# Reading a nanobody interface on an acylphosphatase-like protein

The target is an acylphosphatase-like domain-containing protein from the archaeon Ignisphaera aggregans.

Target sequence: MMCLKIYIKGVVKGVGYLAYIYIQAERLSIKGYARYFSDDIVEVVAIGSEDTVSRFVDRLRFHDTMAIVNNIEINKCSDIALTNVESFEIYFS

The binder is a nanobody of 113 residues, numbered sequentially along the chain rather than by an antibody scheme.

Starting binder: EVQLVESGGGVVQPGGSLRLSCVASRITVSKNIMAWYRQTPGNQRDWLATIYNDGTLDYADSVKGRFTVSRDNAKNTVYLQMNSLRPEDTALYYCRDFNNGYWGQGTLVTVSS

Here is the predicted structure of the unmutated complex.
């Protein structure tokens, strides 16, 4: 199992990108969350197999929304209680 | 225009060892999450090992104890040391840069007597 914390910078608010991320996470059985970190940054936590997380990250980069992804920063998750995460959640605030 | 170039593949007998190299350009391997995968004909790529940007290592159960991932930051290179090789390790081996989504072209490893 892999846990990544991902920051996506660009034109990402008000363009259907967060909803797109949710759909991709559900299709790939990714757990975690997505939220707006700021007006131009989405924060994503992705938990899953190394194969499915690899595909999920590609879908964040190669999307079919009106978003413009300028930069993606990816790090290992620091301290997350992985045993309690059973879904992918979206937070709009 | 990131390039990942794998090398070090070849033919080896069962029980043998090989070291694969992945030389990267236009990225810094120590800042990225780098991984090794392999693929046999007709199958999906299988994950083998990850070296995280913080230096943490992780391995698939099938190779744990036999394979070791490492990097040389001065050479901008990621390595896969493969020991106790078996015929089922025969595959095309790929390096992946998670942060930019790049794959190398692969290097072939053949384990046969």
């Amino acid at each position: 199992m892999m846990c990544l914390k991902i920051y996506i910078k660009g034109v990402v608010k008000g363009v259907g990108y967060l909803a797109y991320i949710y759909i991709q996470a559900e299709r790939l059985s990714i757990k975690g969350y997505a939220r707006y970190f700021s007006d131009d940054i989405v924060e994503v936590v992705a938990i899953g197999s190394e194969d499915t997380v690899s595909r999920f990250v590609d879908r964040l980069r190669f999307h079919d929304t009106m978003a413009i992804v300028n930069n993606i920063e990816i790090n290992k998750c620091s301290d997350i209680a992985l045993t309690n995460v059973e879904s992918f959640e979206i937070y709009f605030s | 225009e990131v390039q990942l170039v794998e090398s070090g593949g070849g033919v080896v007998q069962p029980g043998g060892s090989l070291r694969l190299s992945c030389v990267a350009s236009r990225i810094t391997v120590s800042k990225n999450i780098m991984a090794w995968y392999r693929q046999t004909p007709g199958n999906q790529r299988d994950w083998l090992a990850t070296i995280y940007n913080d230096g943490t290592l992780d391995y698939a159960d099938s190779v744990k104890g036999r394979f070791t991932v490492s990097r040389d930051n001065a050479k901008n290179t990621v390595y896969l040391q493969m020991n106790s090789l078996r015929p089922e390790d025969t595959a095309l081996y790929y390096c992946r840069d998670f942060n930019n989504g790049y794959w190398g072209q692969g290097t072939l490893v053949t384990v046969s007597s």

The site on the target spans a helix (E50, V53, S54, R55, V57, D58, R61), loop residue F62, and strands carrying M2, L4 and I72 through K76. All structures here are computed, so every effect on binding is a prediction, not a measurement.

Each mutant is made from, and compared with, the parent, meaning the best design so far. Substitutions are always in the binder. Both chains have a D58, so watch which is meant.

## 1. F98W and G101S

What happens when CDR3 receives both F98W and G101S?

Prediction: Computed binding goes down. F98 rests against target M2 and S54, and the larger W98 also reaches target L4, E50 and V53. S101 adds a hydrogen bond to target D58, which glycine only grazes. However, binder Y37 and R96 lose hydrogen bonds to the target helix backbone, and binder Q44 loses its bond to target R55. Those losses may outweigh the gains. The starting design remains the parent.

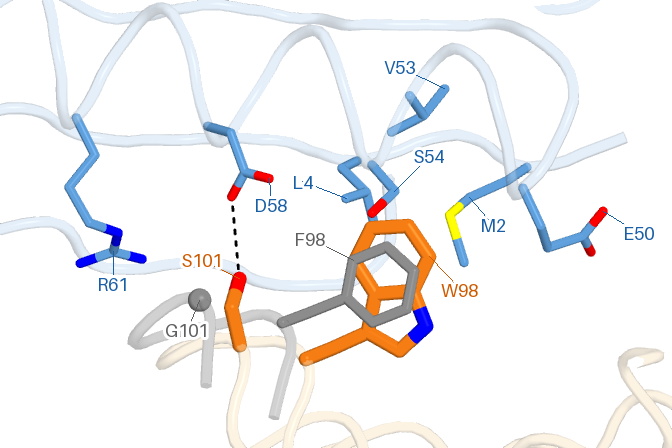
F98W and G101S near target M2, L4, S54 and D58, with old side chains in gray, new ones in orange and target residues in blue. Each close-up shows one of several predicted models, with close polar atoms joined by dashes; only those that persist from model to model count as bonds in the text.

## 2. F98W

How does F98W fare by itself?

Prediction: It sends computed binding sharply down, and the parent stays. Tryptophan again spreads over target L4, E50 and V53, and now hydrogen-bonds to E50. Binder Y37 shifts from the backbone of target E50 to its side chain, while binder Y52 leaves target M2. The bigger ring may displace its neighbors in this parent, but the contacts do not account for so large a drop.

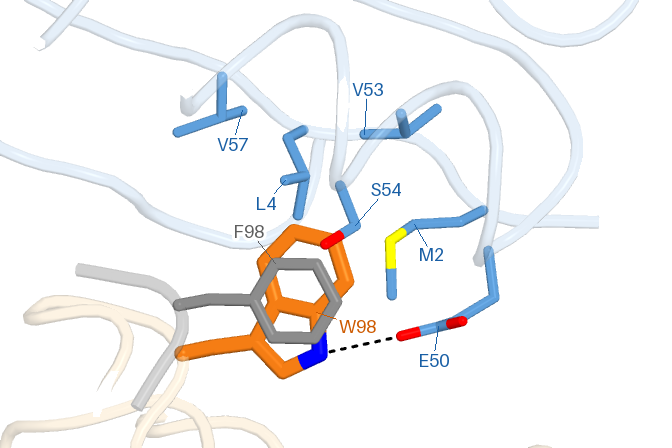
F98W among target M2, L4, E50, V53, S54 and V57.

## 3. R96S

What does R96S do in CDR3?

Prediction: Computed binding goes far down. R96 forms a salt bridge with target D58 and hydrogen-bonds to both the side chain and backbone of target S54. Serine, short and neutral, keeps no lasting contact, and binder Y37 also loses its bond to the backbone of target E50. The helix appears to need a long, positive side chain here, so R96 stays.

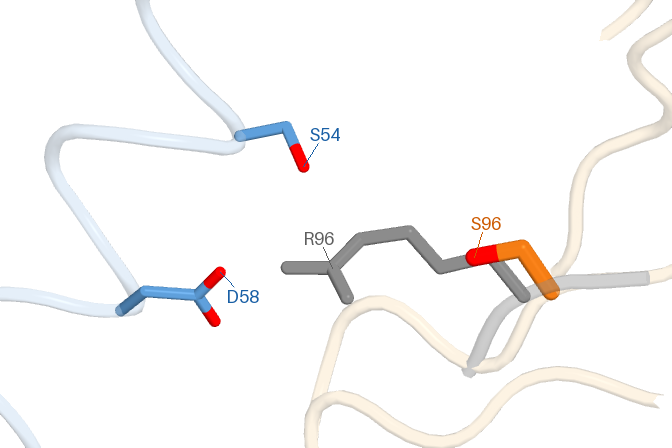
R96S beside target S54 and D58.

## 4. T56H and R96K

What follows from pairing T56H in CDR2 with R96K?

Prediction: Computed binding goes up, and this mutant becomes the parent. Lysine has the reach and charge to preserve arginine's bonds to target S54 and D58. H56 lies against target K76, as threonine does, while binder N99 loses a hydrogen bond to the backbone of target I74. These contacts do not explain the gain, and neither substitution can be credited alone.

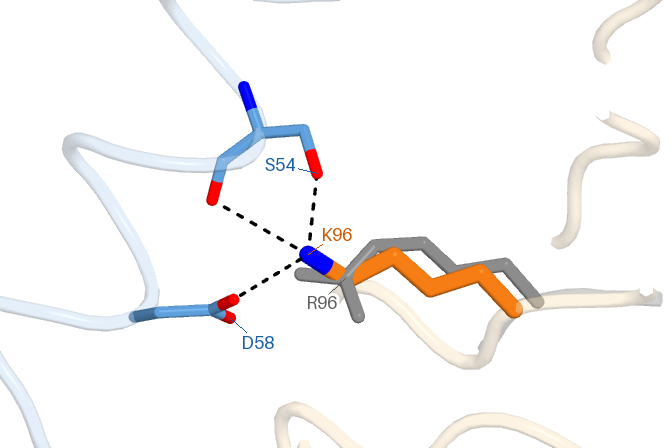
R96K beside target S54 and D58.

## 5. N99S and G101N

How does CDR3 respond to N99S with G101N?

Prediction: There is a steep drop in computed binding, with no reliable placement of the binder. In the parent, which is retained, N99 lies on target I74 and its backbone hydrogen-bonds to target R61, while G101 skims target D58 and F62. Serine might be too short at 99, or asparagine too bulky at 101; the pair cannot distinguish these possibilities.

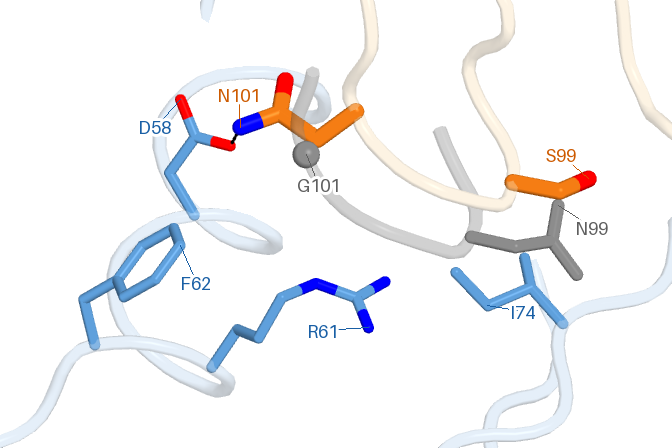
N99S and G101N near target D58, R61, F62 and I74.

## 6. G101S

What is the effect of G101S alone?

Prediction: Computed binding goes up. Where glycine offers almost nothing, serine hydrogen-bonds to target D58 and fits against both D58 and F62. A small hydroxyl-bearing side chain seems well matched to this carboxylate, supplying a donor with little added bulk. S101 joins the parent.

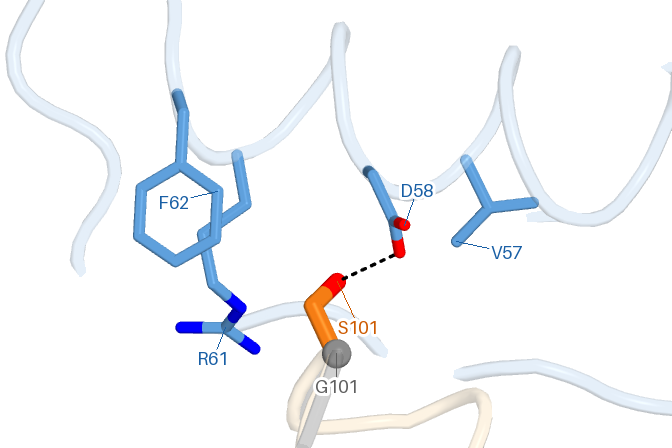
G101S next to target V57, D58, R61 and F62.

## 7. D58N and N99D

What happens with D58N in CDR2 and N99D in CDR3?

Prediction: Down goes computed binding, by a wide margin. Locally, D58N looks favorable, replacing a like-charge approach to target E50 with a hydrogen bond. D99 keeps asparagine's contacts with target R61 and I74. Binder Y37 trades the backbone of target E50 for target S54, and binder T50 gains a bond to E50. Placing a charge against hydrophobic target I74 may be costly, but neither substitution is isolated, and both are discarded.

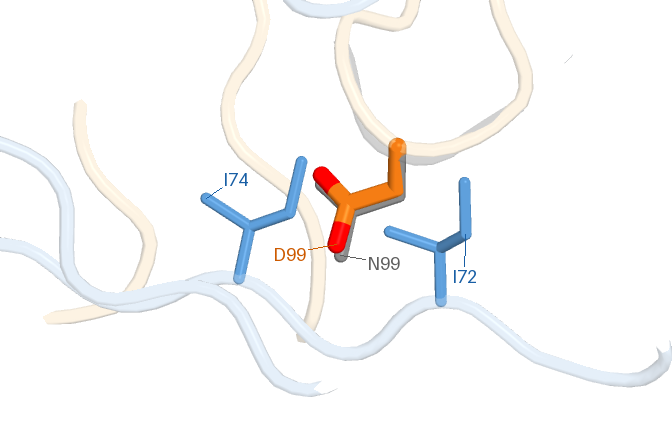
N99D near target I72 and I74.

## 8. F98W

What does F98W do in a parent carrying H56, K96 and S101?

Prediction: Computed binding goes down steeply, and the model finds no dependable pose. In this parent, F98 already covers target M2, L4, V53 and S54. The larger ring may not fit the existing arrangement, although without a pose that remains a guess. F98 is kept.

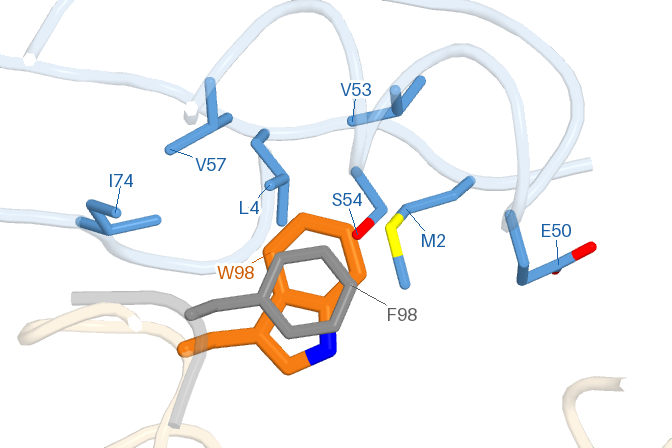
F98W among target M2, L4, V53, S54, V57 and I74.

## 9. F98Y

How does the same position take F98Y?

Prediction: Computed binding is essentially unchanged. Tyrosine holds on to target M2 and S54 but lets go of L4 and V53, and binder Y37 loses its bond to the backbone of target E50. The added hydroxyl gains no hydrogen bond. A ring of similar size appears tolerated without offering an advantage, so the parent stands.

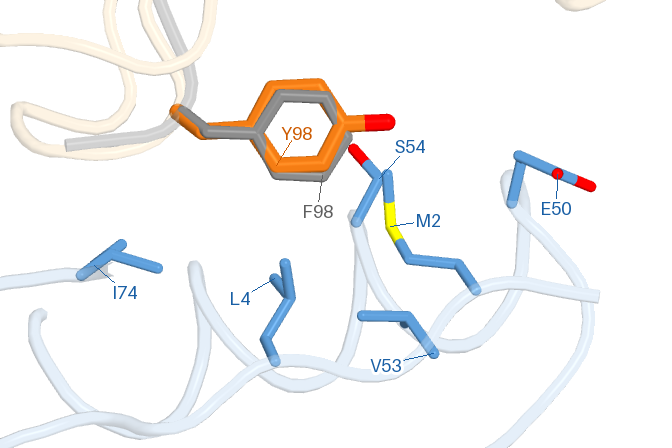
F98Y among target M2, L4, V53 and S54.

## 10. N53V and S101G

What results from N53V in CDR2 together with S101G?

Prediction: The pair takes computed binding far down and is dropped. The amide of N53 hydrogen-bonds to target N75 and the backbone of target I74; valine cannot do this and makes no stable contact. Glycine gives up serine's bond to target D58, reversing the gain of mutant 6, and binder F98 slips off target L4. The polar losses at both positions probably contribute.

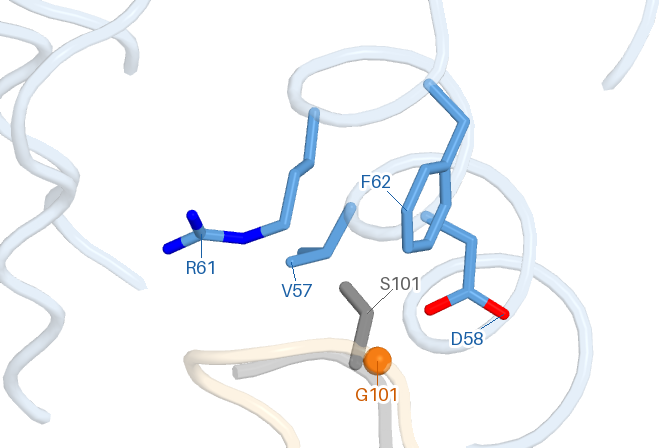
S101G next to target V57, D58, R61 and F62.

## 11. N53L and D54A

What do the neighboring CDR2 substitutions N53L and D54A do?

Prediction: Computed binding goes down heavily, leaving the binder's position uncertain. Leucine is about the size of asparagine but cannot make its hydrogen bonds to the target strand at I74 and N75. Binder D54 only brushes target K76, though its charge could still matter. Together with mutant 10, this suggests a need for a polar residue at 53, without isolating it. The parent is unchanged.

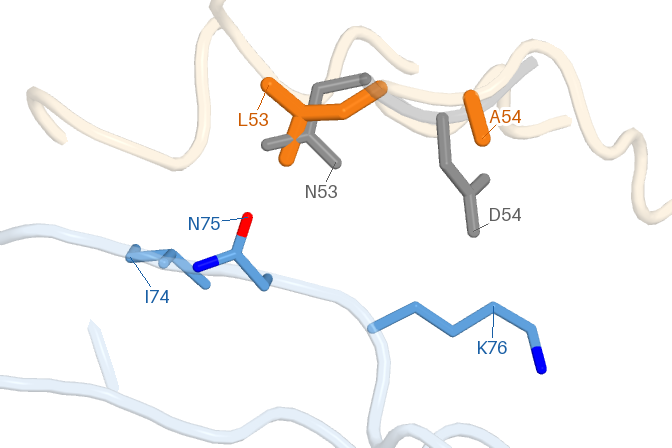
N53L and D54A near target I74, N75 and K76, with the mutant overlaid on the parent's pose.

## 12. T50V

What comes of T50V in CDR2?

Prediction: Computed binding holds about level. Valine has nearly the shape of threonine, with a methyl in place of the hydroxyl, and both make only glancing contact with target M2. The hydroxyl seems to matter little here. The parent keeps T50.

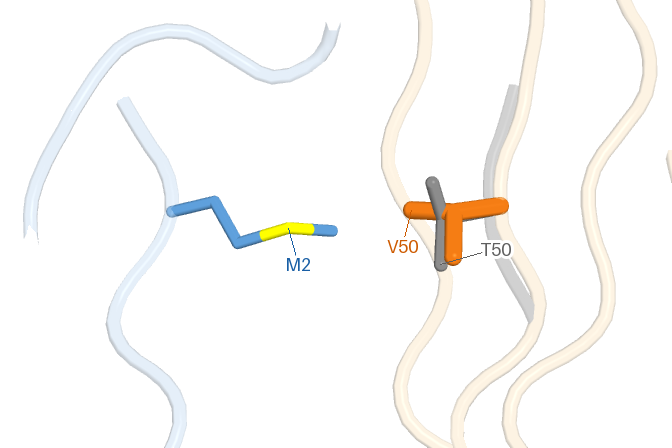
T50V near target M2.

## 13. I33M

How does I33M in CDR1 affect the complex?

Prediction: Computed binding goes up, and M33 is carried forward. Isoleucine sits on target I74 and N75, whereas the longer, flexible methionine contacts target M2, L4 and I74, plausibly a better match for this hydrophobic patch.

Other contacts shift too. Binder D58 gains a salt bridge with target K76, and binder N99 bonds to the backbone of target I72. Binder W47 loses a backbone hydrogen bond to target D51, binder Y52 leaves target M2, and binder N53 releases the backbone of target I74.

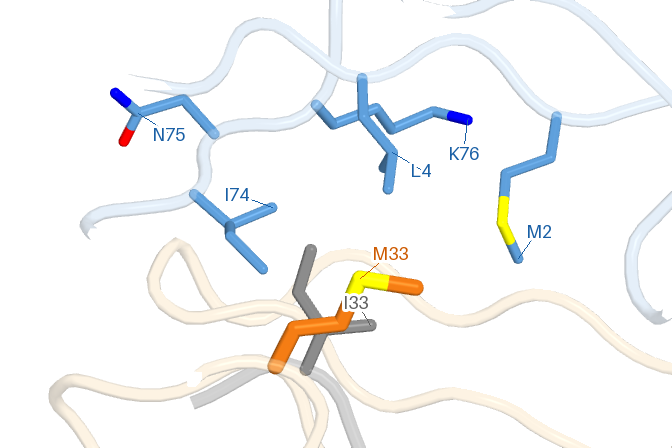
I33M against target M2, L4, I74, N75 and K76.

## 14. N99R

What is the effect of N99R in CDR3?

Prediction: A large fall in computed binding follows, and no pose can be trusted. The compact N99 lies on target I74, bonds to the backbone of target I72 and uses its own backbone to bond to target R61. Arginine may be too long, and it brings positive charge near target R61. Serine and aspartate also appear in losing mutants, albeit with second substitutions, so asparagine may offer the right combination of size and neutral polarity. It stays.

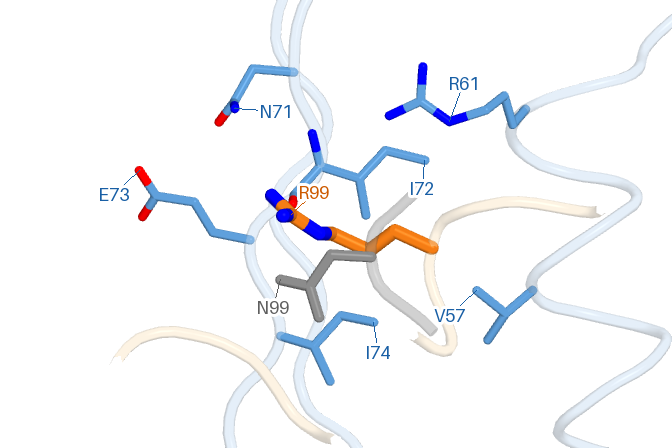
N99R near target V57, R61, I72 and I74, with the mutant overlaid on the parent's pose.

## 15. K96R and F98W

What happens when K96R and F98W enter the parent carrying M33?

Prediction: Computed binding goes up, making this the new parent. F98 contacts only target M2 and S54 here, while W98 also covers L4, E50, V53 and V57. R96 keeps the salt bridge to target D58 and the bond to the target S54 side chain, though not to its backbone. Binder Y37 gains a hydrogen bond to target E50, and binder S101 no longer presses against target D58.

Arginine alone cannot explain why tryptophan is now accepted, since mutants 1 and 2 also have R96. M33, absent from all earlier W98 mutants, may reshape the shared packing around target M2 and L4, but this is an inference.

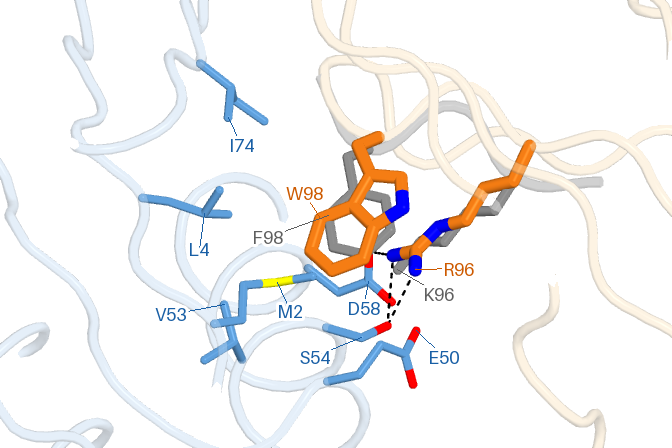
K96R and F98W near target M2, L4, E50, V53, S54 and D58.

## 16. Y52R and S101G

How does Y52R in CDR2 combine with S101G?

Prediction: Computed binding goes down markedly, and the complex has no well-defined arrangement. Y52 lies along target K76, so arginine would replace an aromatic contact with a positive charge beside another. Glycine removes the side chain that bonds to target D58 and touches target F62. Either change could hurt, and neither is kept.

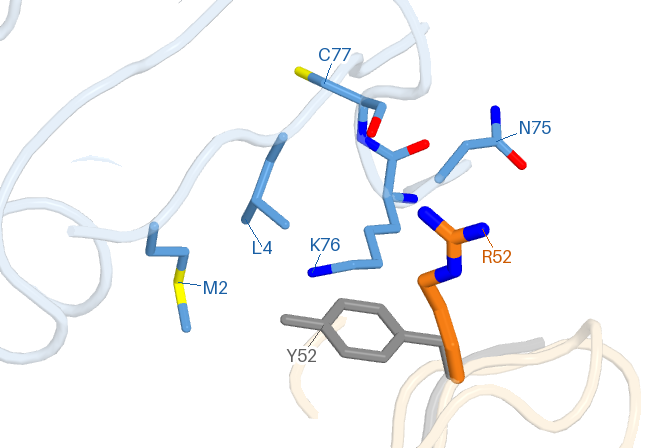
Y52R near target M2, L4, N75 and K76, with the mutant overlaid on the parent's pose.

## 17. W98E

What does W98E do in CDR3?

Prediction: This substitution drives computed binding far down, with no credible pose. Glutamate removes the broad ring covering target M2, L4, V53 and V57, and would put a negative charge on a largely nonpolar surface near target E50. Both effects are likely unfavorable, so W98 remains.

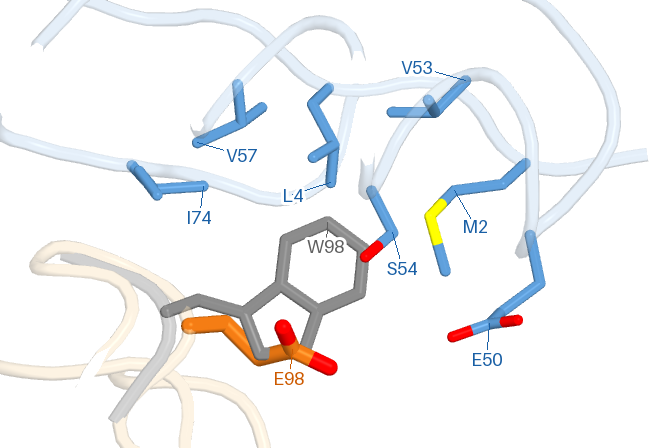
W98E among target M2, L4, E50, V53, S54 and V57, with the mutant overlaid on the parent's pose.

## What this target wants from a binder

Mutant 15 is the best design overall, with a confidently modeled interface and computed binding far above the start. It carries I33M, T56H, F98W and G101S, with position 96 returned to arginine.

Final binder: EVQLVESGGGVVQPGGSLRLSCVASRITVSKNMMAWYRQTPGNQRDWLATIYNDGHLDYADSVKGRFTVSRDNAKNTVYLQMNSLRPEDTALYYCRDWNNSYWGQGTLVTVSS

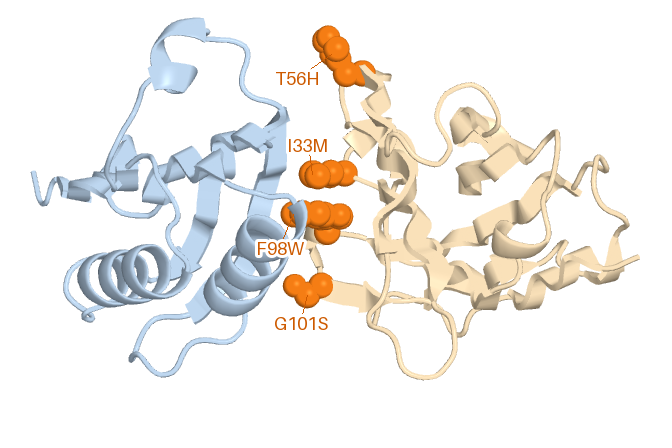
The final complex, with the target in pale blue, the binder in pale orange and side chains that differ from the start as orange spheres.

The predictions favor hydrophobic coverage of target M2, L4, V53, V57 and I74, supplied by methionine at binder position 33 and an aromatic ring at 98. Tryptophan there depends on context, appearing in an improved design only alongside M33 and R96.

Around that patch, they favor a long positive residue at binder 96 for target S54 and D58, a small hydrogen-bond donor at 101 for target D58, and asparagines at 53 and 99 for the target strand. In the final model, binder Y52, H56 and D58 meet target K76, while binder Y37 and W47 lie against target E50.

The predictions argue against a short neutral residue at binder 96, a negative charge at 98 and arginine at 99. Less directly, because the substitutions come in pairs, they discourage nonpolar residues at 53, aspartate at 99 and arginine at 52.